Designing a nanobody against bacterial ribosomal protein bS20

The binder covered a largely helical surface of bS20, a protein of the small ribosomal subunit. Lysines and arginines dominated this surface, with a tyrosine and several aliphatic side chains among them. All structures and binding outcomes described here were computed rather than measured.

The target sequence: MANIKSSEKDIRRSEKRRRRNQAIKSQVRTYIRKFRQAAATTADQEEKVRLYRMAQKAIDKAVSKGVLKPNTGSRYKSRLAALL

The starting nanobody: QVQLQESGGGLVQAGGSLRLSCAASEHIDEDYNLGWFRQAPGKEREFVAAINGLIDRTYYADSVKGRFTISRDNAKRTQYLQMSSLKPEDTAVYYCAAGDNLNFSVRPEAFDYWGQGTQVTVSS

Predicted starting complex, target first:
Amino acid sequence: MANIKSSEKDIRRSEKRRRRNQAIKSQVRTYIRKFRQAAATTADQEEKVRLYRMAQKAIDKAVSKGVLKPNTGSRYKSRLAALL
Amino acid sequence: QVQLQESGGGLVQAGGSLRLSCAASEHIDEDYNLGWFRQAPGKEREFVAAINGLIDRTYYADSVKGRFTISRDNAKRTQYLQMSSLKPEDTAVYYCAAGDNLNFSVRPEAFDYWGQGTQVTVSS
């Protein structure tokens, strides 16, 4: 009984972490797409920089939470910066 | 559940060209990394080409750079490998693959879905 209760706690914590990680991933994809769209449609430079900073922030959060590997995050930021 | 099916393999003379296609059973859009791998007899499966769909960047093994081009058509749920200047050492079974686009890698472990493969044979 005690082991079953402990296992249920672990399952609930794992599911909560999974949902949070999925939300973090979704945010990264969203801001990268928004920035790339702005860069492709010749949006003004201030809007492109604003969206780049939003994408940068989302990527950094994903790295901090362990959702994205640090090297992958750095490569994404570098690749996106090239579109400024 | 994504299912992938390759087509377009065959026998071709050295110096020739071939276009491989990979059809997906479900939506393969910009949320997927797309890749091609190959395996020659007695060798390990090796990376050929990939697309990181999130940033729309392509990658090629050194042995195929300048000769092969990977592309995709999301409307048709299809990815392509255009192969040119083929050499006998390109002879292999070619596999298409797809995986989550956030933690991109050219390693096979980064790809969750695999086709059954199509044979490419380049005669000298």

Numbering runs sequentially along each chain, not by an antibody convention. Each step altered the parent, meaning the best design so far, and every substitution was in the binder.

The first step, N103→M in CDR3, lowered predicted affinity. The asparagine had hydrogen-bonded to the backbone of target V67 and K69 and rested against L68. Methionine cannot donate such bonds, which may explain why the variant could not be placed reliably. The parent stayed.

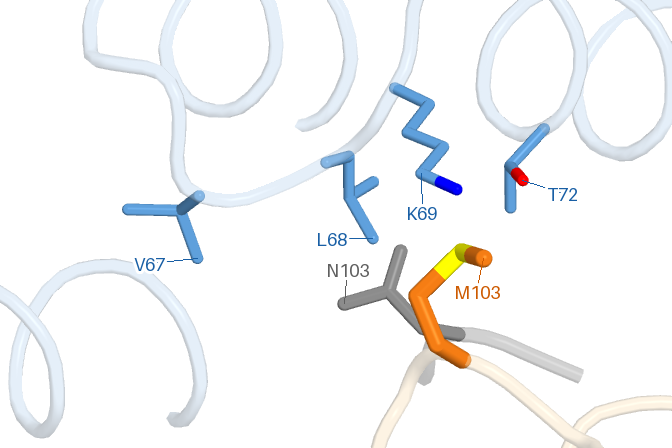
N103→M beside target V67, L68, K69 and T72, with the old side chain gray, the new one orange and target residues blue. Here and below, any dashes link polar atoms that lie close in one sampled model; some don't hold up in repeat predictions, and the text doesn't count them.

R107→V, also in CDR3, left predicted affinity level and was not kept. Neither side chain made lasting contact with the target, so removing this positive charge apparently mattered little.

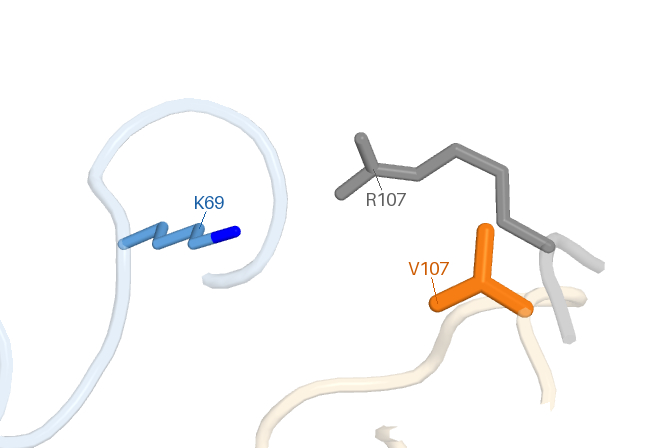
R107→V, shown with target K69.

The variant I55→L + L102→Q behaved in the model as a much weaker binder and was dropped. In CDR2, I55 had lain against target Y76 and R79, while L102 in CDR3 had covered K25, V28 and R29. No dependable binding arrangement emerged. A polar amide may have suited that hydrocarbon patch poorly, but the effects of the two substitutions could not be separated.

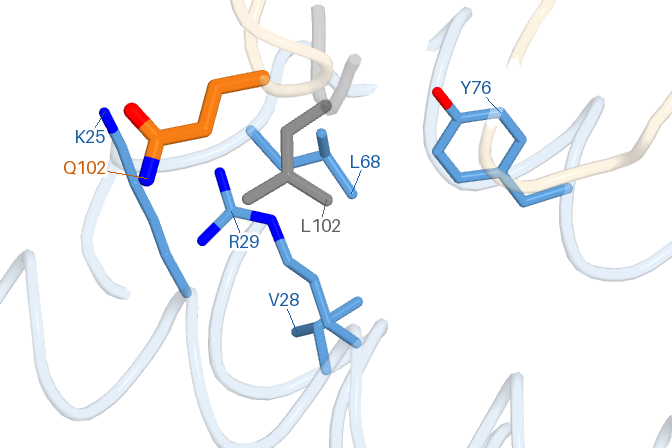
L102→Q laid onto the earlier pose, with target K25, V28, R29, L68 and Y76.

As for E30→D + D31→Y in CDR1, the binder was predicted to bind worse, and the parent stood. E30 had leaned on target R33, and D31 had formed a salt bridge with it. Losing that charge pair was a plausible cause, although E30 was shortened too and the variant's placement was uncertain.

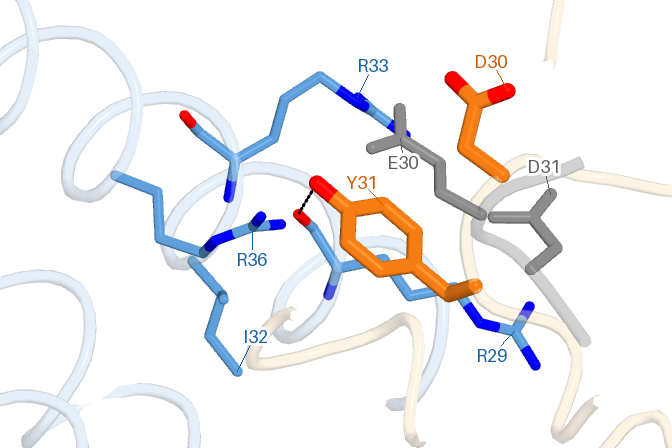
E30→D + D31→Y near target R29, I32, R33 and R36.

For the L102→M variant, predicted binding improved greatly, making it the new parent. Methionine retained leucine's packing on target K25, V28 and R29 and also reached L68. Its backbone now bonded to that of K69 instead of to Y76, while binder N103 gave up its bonds to the target loop. Fuller coverage of the nonpolar patch may have contributed.

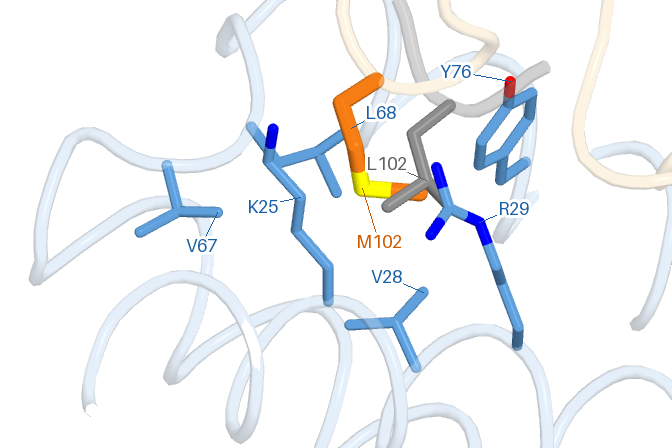
L102→M among target K25, V28, R29, V67, L68 and Y76.

Relative to this parent, L54→D + F104→Y was predicted to bind far worse and was discarded. L54 in CDR2 had nestled against target R29, I32 and Y76, and the backbone of F104 in CDR3 had bonded to T72. The variant had no trustworthy pose. Burying a carboxylate beside I32 could have been costly, but the tyrosine could equally have been responsible.

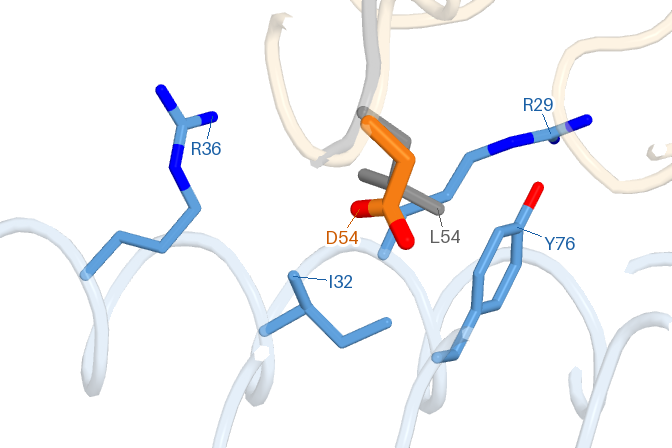
L54→D laid onto the earlier pose, with target R29, I32, R36 and Y76.

N101→D in CDR3 raised predicted affinity and was carried forward. The asparagine had bonded to target R29 and, through its backbone, to Y76, whereas the aspartate held no persistent contact. Binder D100 also traded its salt bridges to K25 and R29 for a backbone bond to R29, and D56 settled against R36. These contacts did not readily explain the gain; general attraction between the added negative charge and the basic surface was one possibility.

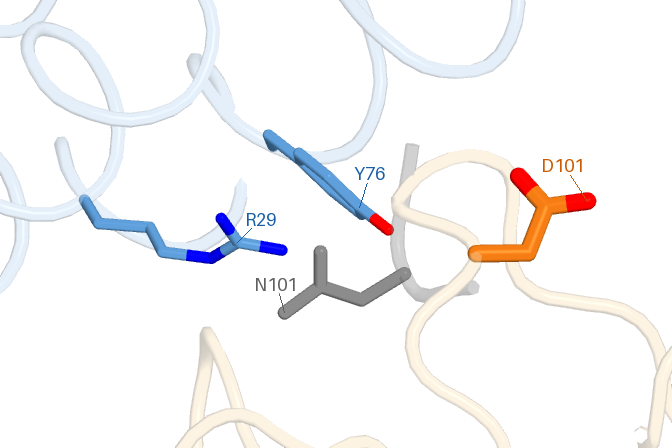
N101→D with target R29 and Y76.

F104→I brought a loss in predicted affinity and was set aside. The phenylalanine had by now only grazed target Y76, while isoleucine packed against T72, R75 and Y76 and bonded through its backbone to T72. Elsewhere, binder D31 lost its packing on R29, and D56 its packing on R36. Richer local contact did not guarantee a better interface.

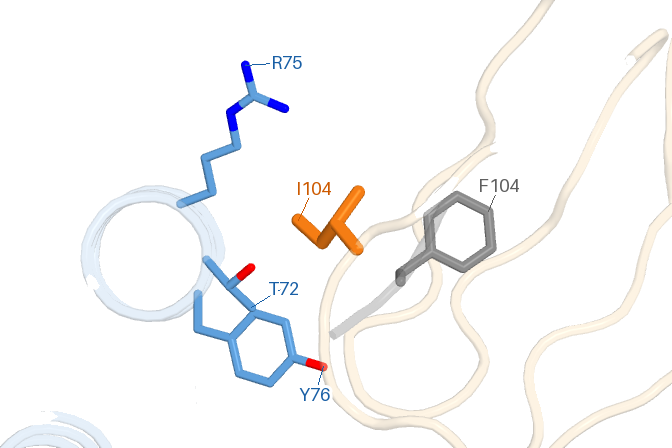
F104→I with target T72, R75 and Y76.

The CDR2 variant R57→Y behaved in the model much like the parent, which was retained. The arginine had sat against target R79, placing like charges together, and tyrosine replaced that pairing with a hydrogen bond while still packing there. Binder N103 meanwhile lost contact with V67 and L68, perhaps cancelling the benefit.

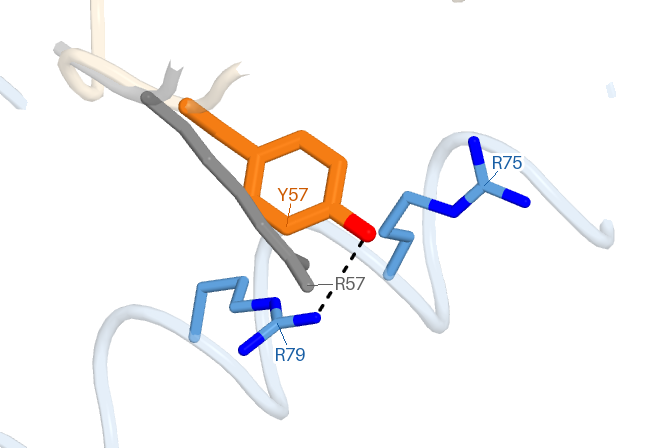
R57→Y with target R75 and R79.

As for D100→W in CDR3, predicted binding ended up weaker, and the substitution was not adopted. Tryptophan lay against target R29 in place of the aspartate's backbone bond, and binder D56 left R36. Although binder D29 gained a salt bridge to R29, a small acid seemed to suit this basic neighborhood better than a bulky ring.

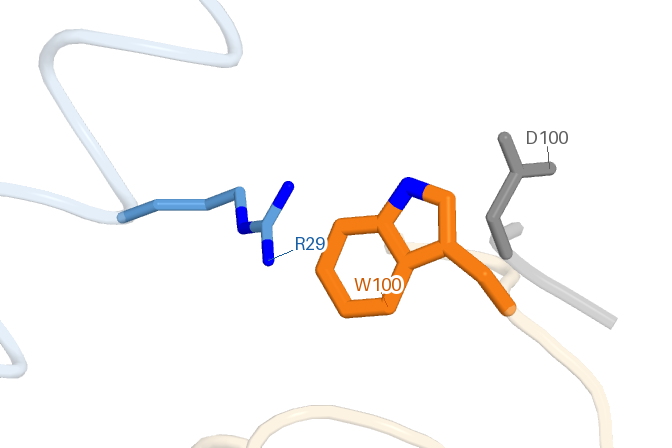
D100→W beside target R29.

For the R57→Y + F104→I variant, predicted binding improved, and the pair entered the parent. Y57 no longer set a positive charge beside target R79; it packed on R75 and R79 and hydrogen-bonded to R75. I104 covered T72, R75 and Y76, where phenylalanine had made only glancing contact. Binder I55 also reached I32 and R75, though D56 lost its salt bridge to R36. Neither substitution had helped this same parent alone, which suggested that they cooperated around R75.

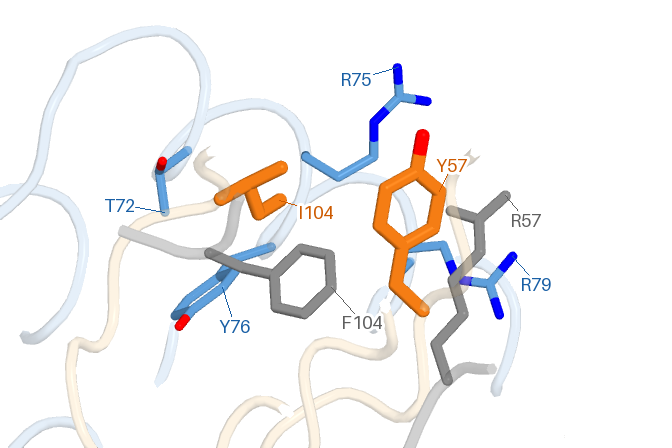
R57→Y + F104→I with target T72, R75, Y76 and R79.

Relative to the new parent, D56→A in CDR2 was expected to bind about equally well and was not taken up. The aspartate had bonded to target R79 through its backbone, and alanine merely brushed R36 and R79. The carboxylate was apparently dispensable at this stage.

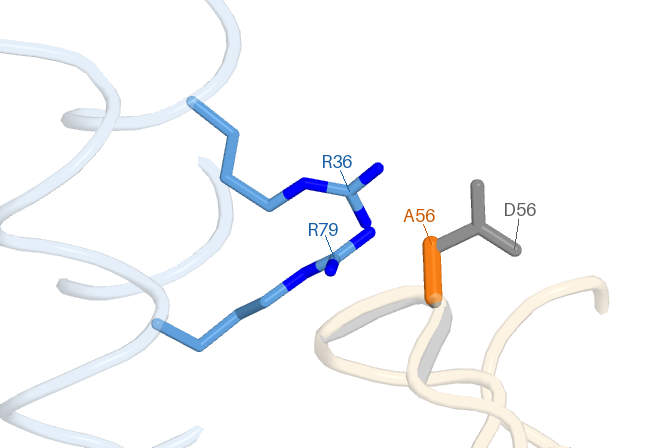
D56→A near target R36 and R79.

L54→F sharply lowered predicted affinity and was rejected. The ring still touched target R29 and Y76 but lost leucine's packing on I32 and its backbone bond to R36. The salt bridges from binder D29 and D31 to R33 disappeared as well. Phenylalanine was probably the wrong shape for this site, so hydrophobicity alone was not enough.

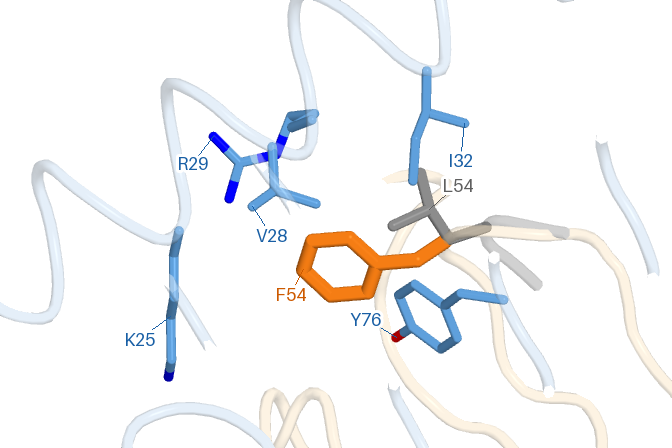
L54→F among target K25, V28, R29, I32 and Y76.

D31→L gave a predicted affinity loss, leaving the parent in place. The salt bridge to target R33 vanished, and leucine found no stable partner. Binder D29 also let go of R33, and new contacts from binder Y32 to R29 apparently did not compensate. Together with the earlier CDR1 step, this argued for an acid here.

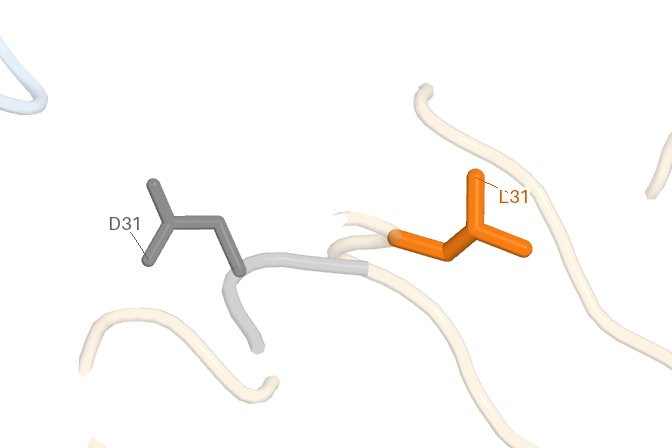
D31→L with the old binder laid onto the new pose and no target residue near enough to draw.

The CDR2 variant N52→Q was modelled as roughly equivalent to the parent and was not kept. The longer amide still packed on target Y76 but no longer hydrogen-bonded to it, while the backbone of binder G53 gained a bond to R36. The bond to Y76 thus seemed replaceable.

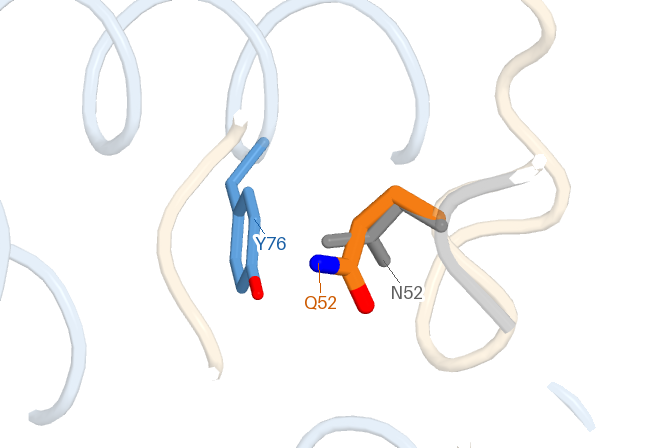
N52→Q beside target Y76.

As for I104→Y, the binder was predicted to bind far worse, so isoleucine stayed. Tyrosine packed on the same target residues, T72, R75 and Y76, but the backbone bond to T72 was gone. Binder I55 lost its packing on R75, and Y57 its hydrogen bond to it. The larger, hydroxyl-bearing ring may have disturbed the arrangement around that arginine.

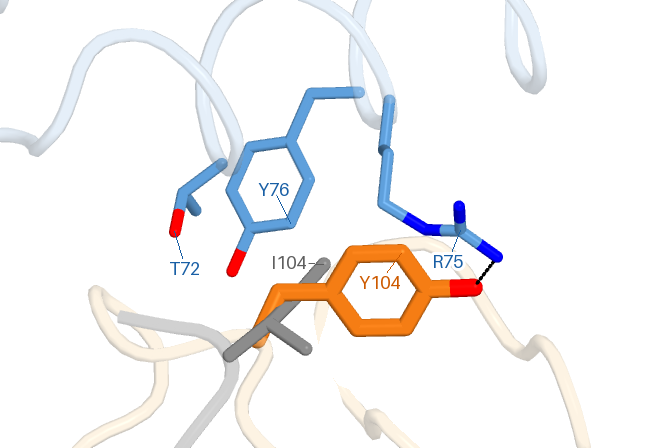
I104→Y with target T72, R75 and Y76.

For the M102→I variant, predicted binding was essentially unchanged, and methionine was retained. Isoleucine kept the packing on target K25 and V28 and the backbone bond to Y76, and touched L68 instead of R29. The site therefore seemed to accept more than one nonpolar shape, and the earlier gain over leucine could not simply be put down to an unbranched chain.

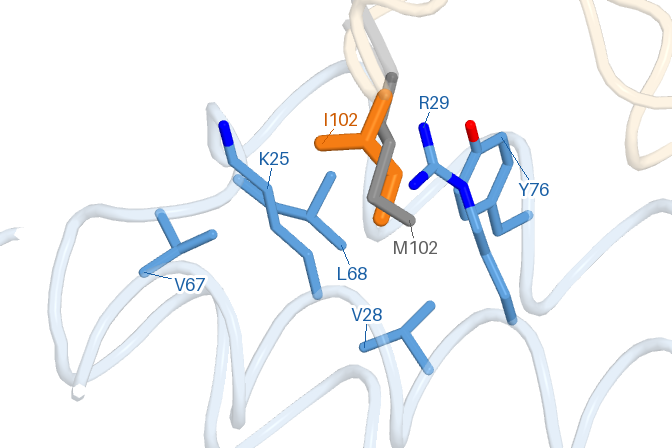
M102→I among target K25, V28, R29, V67, L68 and Y76.

Relative to the parent, N103→T was predicted to bind worse and was dropped. The asparagine had packed on target L68 and K69 and bonded to T72 and the K69 backbone. Threonine sustained none of this, and binder I104 lost its backbone bond to T72. As with methionine, the replacement probably lacked the amide's particular reach and bonding geometry.

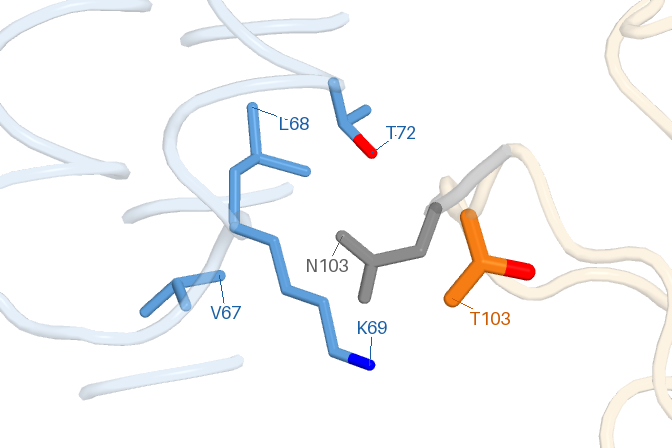
N103→T beside target V67, L68, K69 and T72.

The best design overall carried R57→Y + N101→D + L102→M + F104→I. It had a confidently modelled interface and was predicted to bind far better than the starting nanobody.

Its sequence: QVQLQESGGGLVQAGGSLRLSCAASEHIDEDYNLGWFRQAPGKEREFVAAINGLIDYTYYADSVKGRFTISRDNAKRTQYLQMSSLKPEDTAVYYCAAGDDMNISVRPEAFDYWGQGTQVTVSS

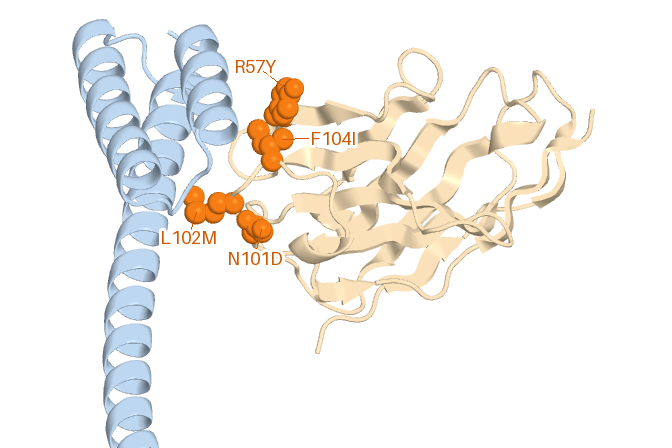
The final complex, with the target pale blue, the binder pale orange and the side chains that differ from the start as orange spheres.

For this target, the predictions favored nonpolar side chains of fitting shape, supported by acids and a well-placed amide. On the binder, they favored leucine at 54 against target R29, I32 and Y76, and methionine or isoleucine at 102 over K25 and V28. Tyrosine at 57 and isoleucine at 104 were favored as a pair around target R75, with I55 packing alongside. Asparagine was preferred at 103 for the target loop at K69, aspartate at 31 for R33, and aspartate at 100 and 101 near R29.

Binder positions 52, 56 and 107 tolerated the substitutions tried. The predictions argued against phenylalanine at 54, tyrosine at 104, tryptophan at 100, and giving up the acid at 31 or the amide at 103. Aspartate at 54 and glutamine at 102 were also suspect, although each was tested only alongside another substitution.